How does a small helical protein grip a surface that mixes greasy strands with charged edges? This site on bacterial glucose-6-phosphate isomerase offers nonpolar and aromatic side chains, exposed backbone, and a scattering of acids and lysines. A binder has to cover the nonpolar surface without crowding it or stranding a charge.

The target sequence is: MDIRFLNDTKKVLYDQKWAKNAHNFELYYMDRGLDKKDELRYDITIIPSRMLGKEFVKTKGHEHIGEYGEGYMVLQGQAIYLMQKYAKAQVQDIYAVKAKKGDVVIIPPYYGHVSINPSNKTLKMANWVSEKCRACYGLFEKKQGACYYFTKSGWIKNKKYKNIPKLRFEKPLKNITKAGMAKLVDA

The starting design, a 66-residue minibinder with a leading loop and two helices, is: DDDDDSEFLSDEEVLPFLDTMIAYLKRRMEARGIPDDASSAGDPLYRFYRELLALRRRVVRRMRRR

Predicted structure:
């Protein structure tokens, strides 16, 4: 069980004045590498509901070294996944996916992401990502997070980025039914 | 047993999750003209798809169990 503390994430938060004076409490918990047999790493992440000043609790956020994709499923609560493609010193694309229990969200290759708990309930989620994938936190630390923050007042642009595109929303994927599952098992 | 105890998904829970991701990636590859064959080995979308297929085969093997 890895624990992310507030001090590990302070650089990426919207409310820096609040963050400066806040205690270094536990933000979220990760069980990484629960299955390593298949070049894919299976992780579980638990993010209790909390406000970080005016901002909803979120992961630190990162980009994938080596252009790896990642799949998430919400096991409990609700999530917002914020996907950012950054290249040539510009935000090339930015979108968010709202997901509830049972929803599946793909982080495409070439995108970094931030997971946000927007509700008053604990968020639990599972993911698969290549074991070769390494997290790169540099951009988000340098730019104080992604190009949008989700706050009590809604979505706010991060002024450290130039020419921020309008935030768009995509729908999550729904799980395949039992009928589809039974068919695949028999094959 | 121990696999059900904590934070792990069972194979029965994992398989629909894998199939959802596999189906999505296959549709995306088709839309982008990425063939489902070795000529696509350098494409990150194809690579992720193939990794999920490999994991799926192992999950199914476990579920059929010995």
């Amino acid at each position: 069980m890895d624990i992310r503390f507030l001090n590990d994430t302070k650089k990426v938060l919207y409310d820096q004045k609040w963050a400066k004076n806040a205690h270094n409490f536990e933000l979220y918990y990760m069980d990484r590498g629960l299955d390593k047999k298949d070049e894919l790493r299976y992780d579980i992440t638990i993010i209790p509901s909390r406000m970080l000043g005016k901002e909803f609790v979120k992961t630190k956020g990162h980009e994938h070294i080596g252009e790896y994709g990642e799949g998430y499923m919400v096991l409990q609560g609700q999530a917002i996944y914020l996907m950012q493609k950054y290249a040539k010193a510009q935000v090339q694309d930015i979108y968010a996916v709202k997901a509830k229990k049972g929803d599946v969200v793909i982080i495409p290759p070439y995108y970094g992401h931030v997971s946000i708990n927007p509700s008053n309930k604990t968020l639990k989620m599972a993911n698969w990502v290549s074991e070769k994938c390494r997290a790169c936190y540099g951009l988000f630390e340098k730019k104080q997070g992604a190009c949008y923050y989700f706050t009590k007042s809604g979505w706010i642009k991060n002024k450290k980025y130039k020419n921020i595109p309008k935030l768009r929303f995509e729908k999550p994927l729904k799980n395949i039914t039992k009928a589809g599952m039974a068919k695949l098992v028999d094959a | 047993d121990d696999d059900d105890d904590s934070e792990f998904l069972s194979d029965e829970e994992v398989l629909p999750f894998l199939d959802t991701m596999i189906a999505y990636l296959k549709r995306r590859m088709e839309a982008r003209g990425i063939p489902d064959d070795a000529s696509s080995a350098g494409d990150p979308l194809y690579r992720f798809y193939r990794e999920l297929l490999a994991l799926r085969r192992r999950v199914v093997r476990r579920m059929r169990r010995r």

The structures and outcomes here are computed rather than measured, so every effect on binding is an untested prediction. Each step mutates the parent, meaning the best design so far.

## Step 1: positions 7 and 17

The binder changes from E to L at position 7 and F to I at position 17, and it ranks far better. In the leading loop, E7 sits near the target's D31, acid beside acid. L7 removes that pairing, lies against target I44 and makes a backbone hydrogen bond to target Y42.

In helix 1, the broad F17 touches target G71, Y72, M73, V104, A126 and W128. The smaller I17 keeps M73 and W128, and binder M21 now reaches W128 as binder L55 leaves it. Charge relief and a better fit may both contribute. Both mutations carry forward.

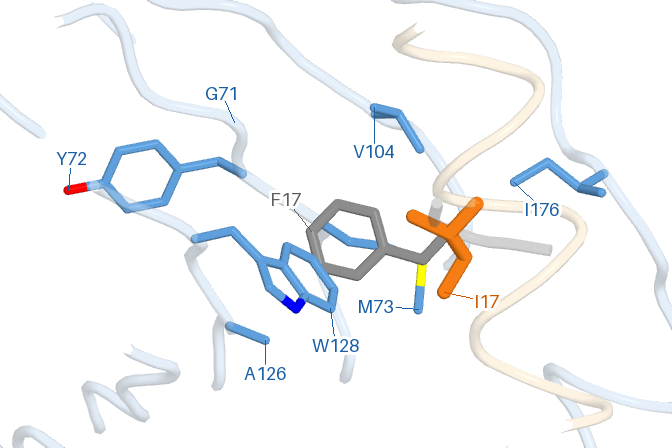
F to I at binder position 17, with the old side chain gray, the new one orange, and target residues including M73, V104 and W128 blue. Dashes in these pictures mark polar contacts in a single prediction; the text counts only contacts that most of the models share.

## Step 2: positions 7, 13, 45 and 47

With L to Y at position 7, E to R at 13, L to I at 45 and R to I at 47, the design is a much poorer predicted binder. It has no reliable placement on the target, so we must reason from the parent, which stays. In helix 2, binder L45 rests on target P109, while binder R47 hydrogen bonds to the backbone of target G66 and E67. Isoleucine's side chain cannot donate those bonds, a plausible cost, although the other mutations may matter too.

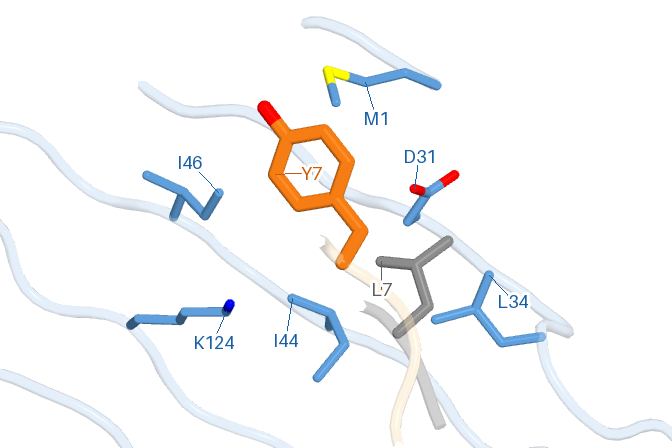
L to Y at binder position 7, near target L34, I44 and I46.

## Step 3: positions 13, 16, 51 and 58

Next come E to T at position 13, P to A at 16, E to F at 51 and R to K at 58. The design ranks far worse, cannot be placed confidently, and is dropped. Binder E13 and P16 have little contact to lose. Binder E51 lies on target L40 near the acidic E39, and binder R58 forms a salt bridge with target D38. A ring at 51 may crowd this edge, or the shorter lysine may pair less well.

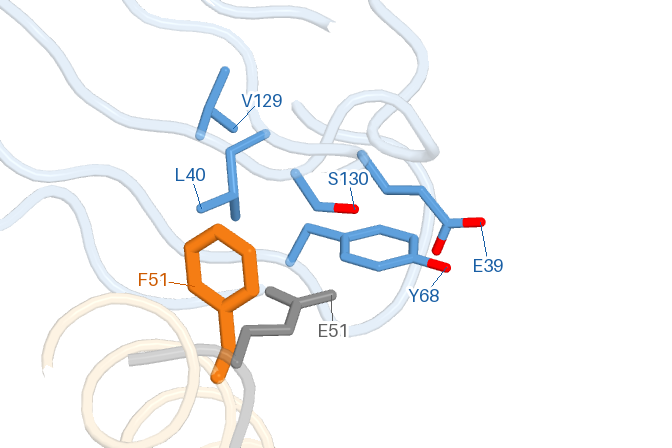
E to F at binder position 51, beside target E39, L40 and Y68.

## Step 4: positions 1, 13, 16 and 48

Changing D to M at position 1, E to T at 13, P to A at 16 and F to W at 48 leaves the ranking essentially unchanged. Binder F48 covers target G69, E70 and I106; W48 covers G69, I106 and P109. Glycine leaves backbone exposed, which should suit either flat ring.

Binder M1 makes no lasting contact, T13 hydrogen bonds to the backbone of target G180, and A16 meets target M181. The binder also shifts, gaining backbone bonds to target D35 but losing contacts with I44, M73 and W128. Gains and losses seem to cancel, and the parent stays. Since T13 and A16 are tolerated here, suspicion for step 3 falls on positions 51 and 58.

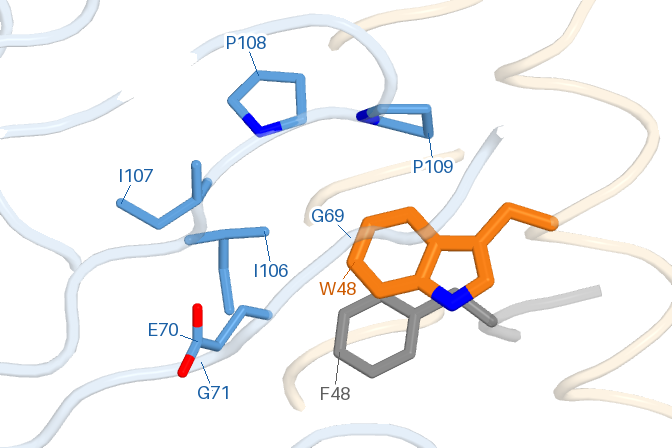
F to W at binder position 48, near target G69, I106 and P109.

## Step 5: positions 7, 47, 51 and 55

The mutations are L to Q at position 7, R to E at 47, E to S at 51 and L to I at 55. The modelled interface deteriorates sharply, leaving no dependable arrangement. Q7 puts a polar group where leucine meets target I44, and E47 swaps a hydrogen bond donor for an acid near target E67. The other two alter side chains resting on target L40. We cannot separate these effects, and none is kept.

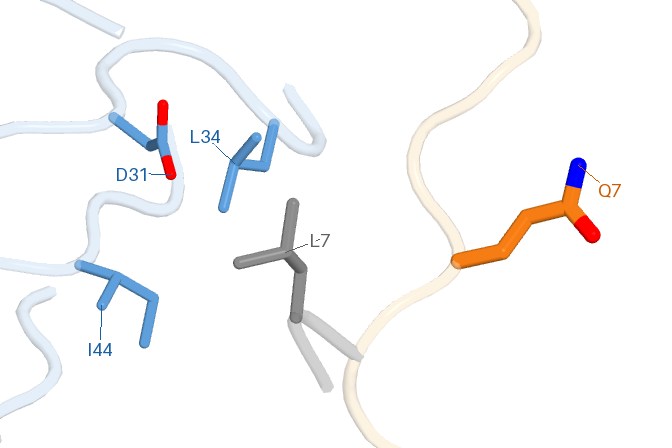
L to Q at binder position 7, overlaid on the parent's pose near target D31, L34 and I44.

## Step 6: positions 6 and 62

S to D at position 6 and R to V at 62 give a better predicted binder. Binder position 6 only grazes the target, at K124 before and L75 after. R62 has no steady partner, whereas V62 brushes target K37, and binder R58 now lies against K37 too. Removing a positive charge near that lysine might help, but such faint contacts do not really explain the gain. This design becomes the parent.

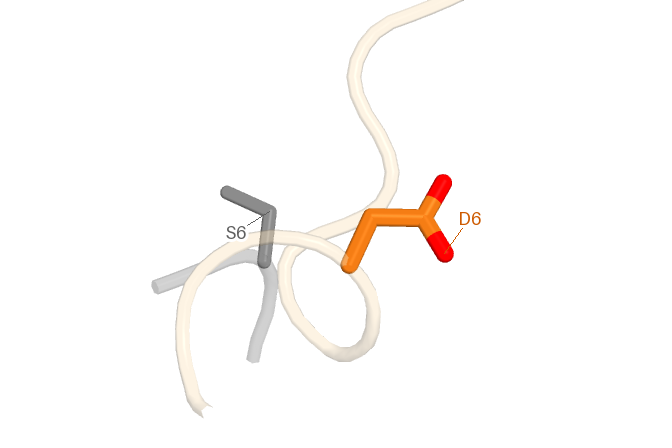
S to D at binder position 6, with the old binder overlaid on the new pose and no target residue near enough to draw.

## Step 7: positions 17, 45, 51 and 54

With I to R at position 17, L to Q at 45, E to R at 51 and A to L at 54, the design is expected to be a far weaker binder. No convincing complex emerges, and the parent stays. R17 brings charge to target M73 and W128, and Q45 brings polarity to target P109; both would be costly to shield from water. R51 and L54 add bulk near target L40 and D38, respectively.

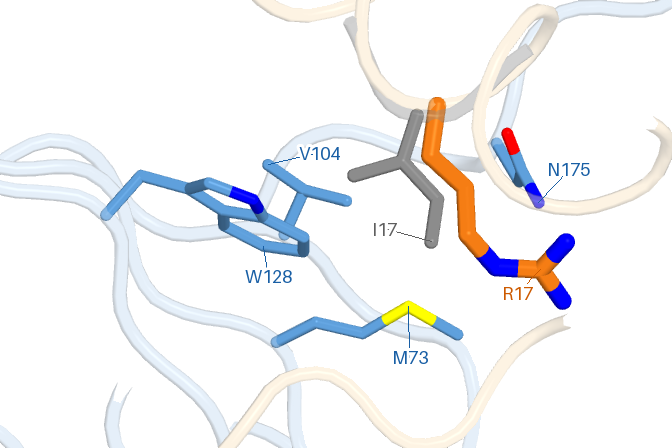
I to R at binder position 17, overlaid on the parent's pose near target M73, V104 and W128.

## Step 8: positions 9 and 55

After L to Q at position 9 and L to V at 55, the design ranks far worse and has no trustworthy pose. The parent's L9, in the leading loop, nestles against target Y42, L75 and W128, a poor environment for an amide that needs hydrogen bond partners. Its L55 touches target K37 and L40, and valine, branched close to the backbone, is less comfortable in a helix. Either could be responsible; both are discarded.

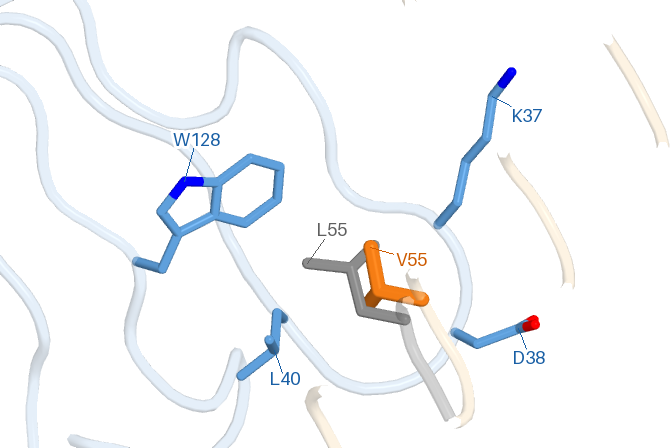
L to V at binder position 55, near target K37, D38 and L40.

## Step 9: positions 9 and 15

Pairing L to Q at position 9 with L to Y at 15 makes a much poorer predicted binder. It too lacks a credible placement and is set aside. Binder L15 has no steady target contact in the parent. Q9 is common to this step and the previous one, which suggests, without isolating it, that position 9 needs a nonpolar side chain.

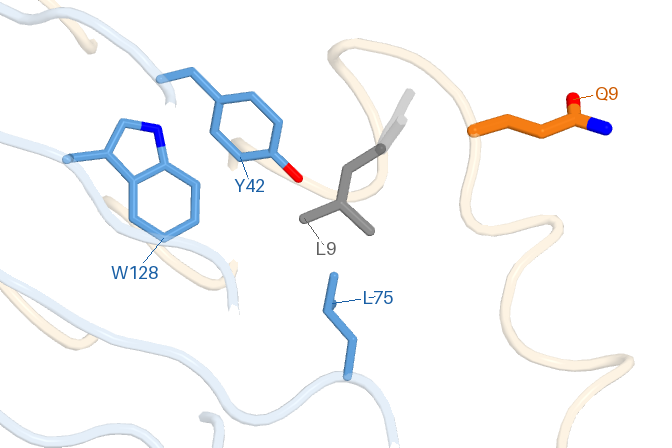
L to Q at binder position 9, overlaid on the parent's pose beside target Y42, L75 and W128.

## Step 10: positions 17 and 58

Here I to L at position 17 accompanies R to K at 58, and the modelled interface deteriorates greatly. No firm pose is found, so the parent stays. Leucine branches differently from isoleucine and may fit target M73 and W128 less well. Lysine keeps the charge but lacks arginine's broad, forked head for pairing with target D38. K58 also appears in step 3, making it a suspect, though the contacts cannot settle the matter.

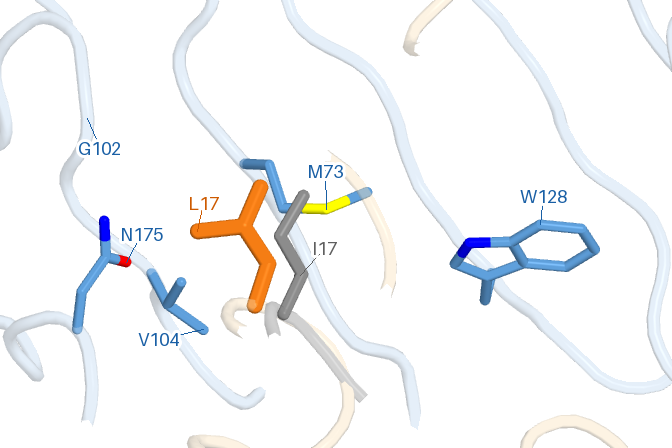
I to L at binder position 17, near target M73, V104 and W128.

## Step 11: positions 23, 26, 45 and 47

A to F at position 23, K to Y at 26, L to A at 45 and R to F at 47 yield a design that ranks far worse. Its placement is uncertain, and it is dropped. Binder A23 already touches target L184, so a ring may not fit, while binder K26 has no steady contact. A45 offers target P109 less surface, and F47 cannot make arginine's bonds to the backbone of target G66 and E67.

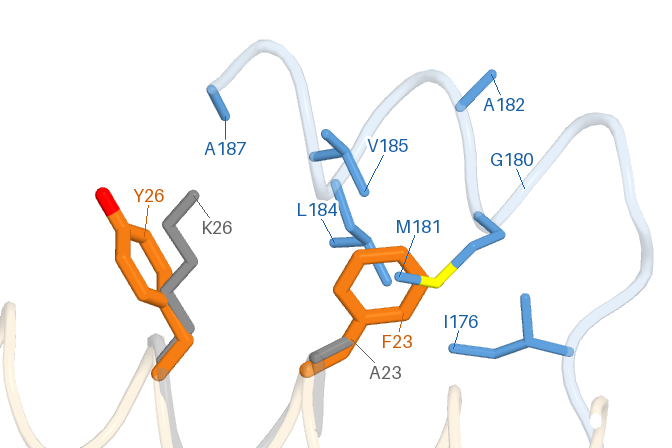
A to F at binder position 23 and K to Y at 26, overlaid on the parent's pose near target I176, M181 and L184.

## Step 12: positions 44 and 48

The design with P to L at position 44 and F to G at 48 is expected to be a much weaker binder. It finds no reliable pose, and the parent stays. Binder P44 sits compactly against target E67, P109 and Y110, where leucine may fit poorly. G48 removes the whole ring covering target G69, E70 and I106, and probably loosens helix 2 as well.

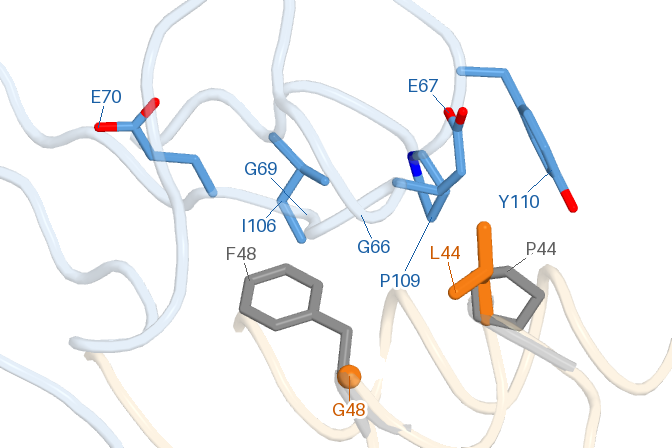
F to G at binder position 48 and P to L at 44, overlaid on the parent's pose near target G69, I106, P109 and Y110.

## Step 13: positions 7, 8, 26 and 55

With L to Y at position 7, F to M at 8, K to A at 26 and L to A at 55, the modelled interface improves. Binder Y7 keeps the backbone bond to target Y42 and touches I44, where this parent's L7 touches I46. Tyrosine alone is therefore unlikely to explain step 2. Binder M8 takes over the contact with target L34, and position 26 remains out of contact.

Binder A55 still reaches target K37 and L40. Binder D11 gains a salt bridge with K37 and binder V59 settles against it, while binder T20 loses its contacts with target I176. The small, helix-friendly alanine may make room around K37, but no mutation is tested alone. All four carry forward.

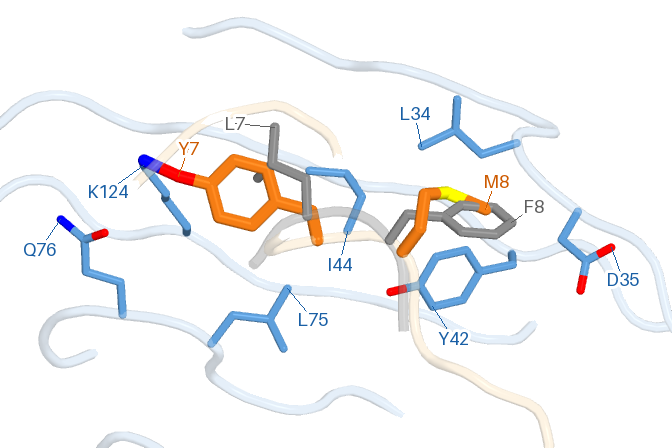
L to Y at binder position 7 and F to M at 8, near target L34, Y42 and I44.

## Step 14: positions 11, 47, 51 and 60

D to W at position 11, R to L at 47, E to S at 51 and V to F at 60 produce a far poorer predicted binder. With no confident placement, it is discarded. W11 cannot form the salt bridge to target K37, L47 cannot bond through its side chain to target G66 and E67, and S51 offers target L40 less surface. Binder V60 has no steady contact to lose.

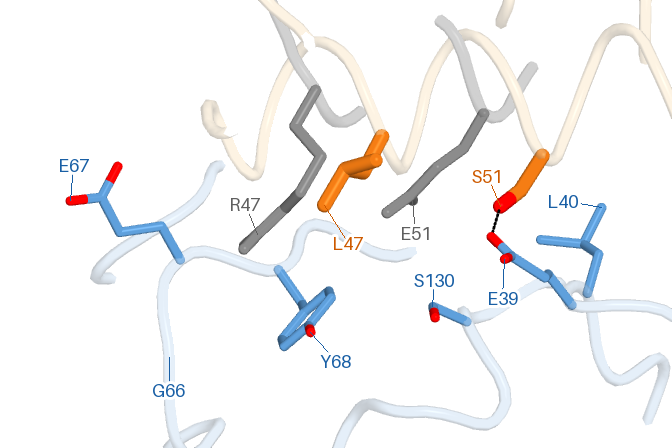
E to S at binder position 51 and R to L at 47, near target L40, G66, E67 and Y68.

## Step 15: positions 7 and 9

For Y to L at position 7 with L to M at 9, the design ranks about level with the parent, which is retained. Binder L7 preserves the contacts with target Y42 and I44 and adds K124. Binder M9, like leucine, lies against target Y42 and W128. Both positions appear to accept some variation in shape, provided they supply hydrophobic surface.

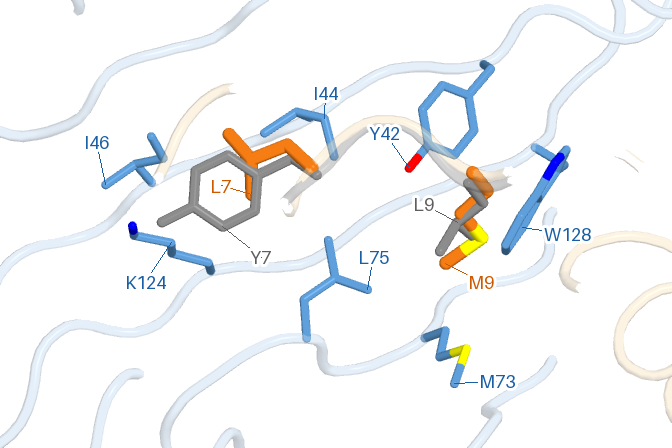
Y to L at binder position 7 and L to M at 9, near target Y42, I44 and W128.

## Step 16: positions 11 and 48

On changing D to E at position 11 and F to S at 48, the design ranks far worse. It has no dependable pose and is not kept. E11 retains its charge, though its extra length could disturb the pairing with target K37. S48 seems the likelier cause: like glycine, and unlike tryptophan, it is too small to cover target G69 and I106.

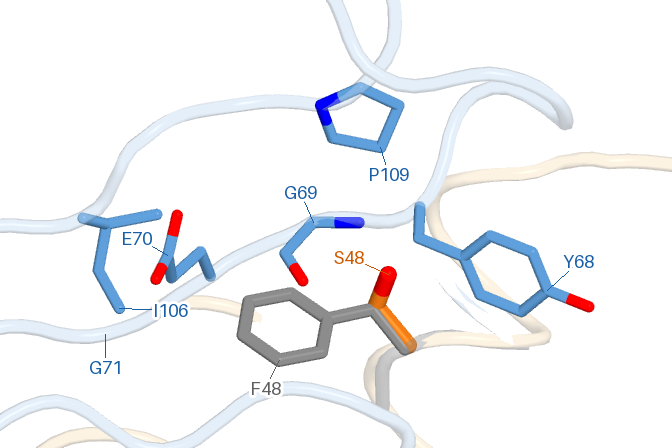
F to S at binder position 48, overlaid on the parent's pose near target G69, E70 and I106.

## What the target asks of a binder

The best design comes from step 13 and includes the mutations inherited from steps 1 and 6. It ranks far better than the start, and its interface is predicted with confidence.

Its sequence is: DDDDDDYMLSDEEVLPILDTMIAYLARRMEARGIPDDASSAGDPLYRFYRELLAARRRVVRVMRRR

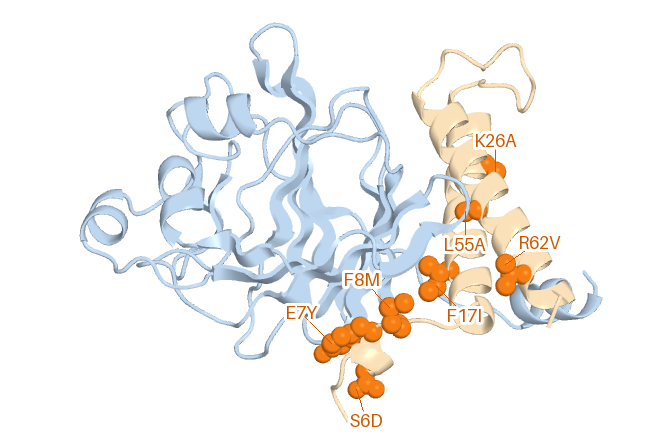
The final complex, with the target pale blue, the binder pale orange and the side chains that differ from the start as orange spheres.

The predictions favor hydrophobic cover over the target's strands. In the binder's loop, that means L or Y at 7, with a backbone bond to target Y42, and L or M at 9 against target Y42 and W128. In helix 1, they favor I at 17 against target M73 and W128, with binder M21 and Y24 extending the cover to target I106.

In helix 2, they favor an aromatic ring at 48 over target G69 and I106, with binder P44 and L45 on target P109, and they accept a small alanine at 55. Around the edges, the preferred design pairs binder D11 with target K37, bonds R47 to the backbone of target G66 and E67, and holds R58 beside target D38.

The models argue against charged or amide side chains at binder positions 7, 9 and 17, a small residue at 48, and replacing either of those arginines. Binder E51 also deserves caution: despite its acidic neighbor, target E39, every design that replaces it ranks far worse. Because the mutations come in groups, each of these preferences remains an inference.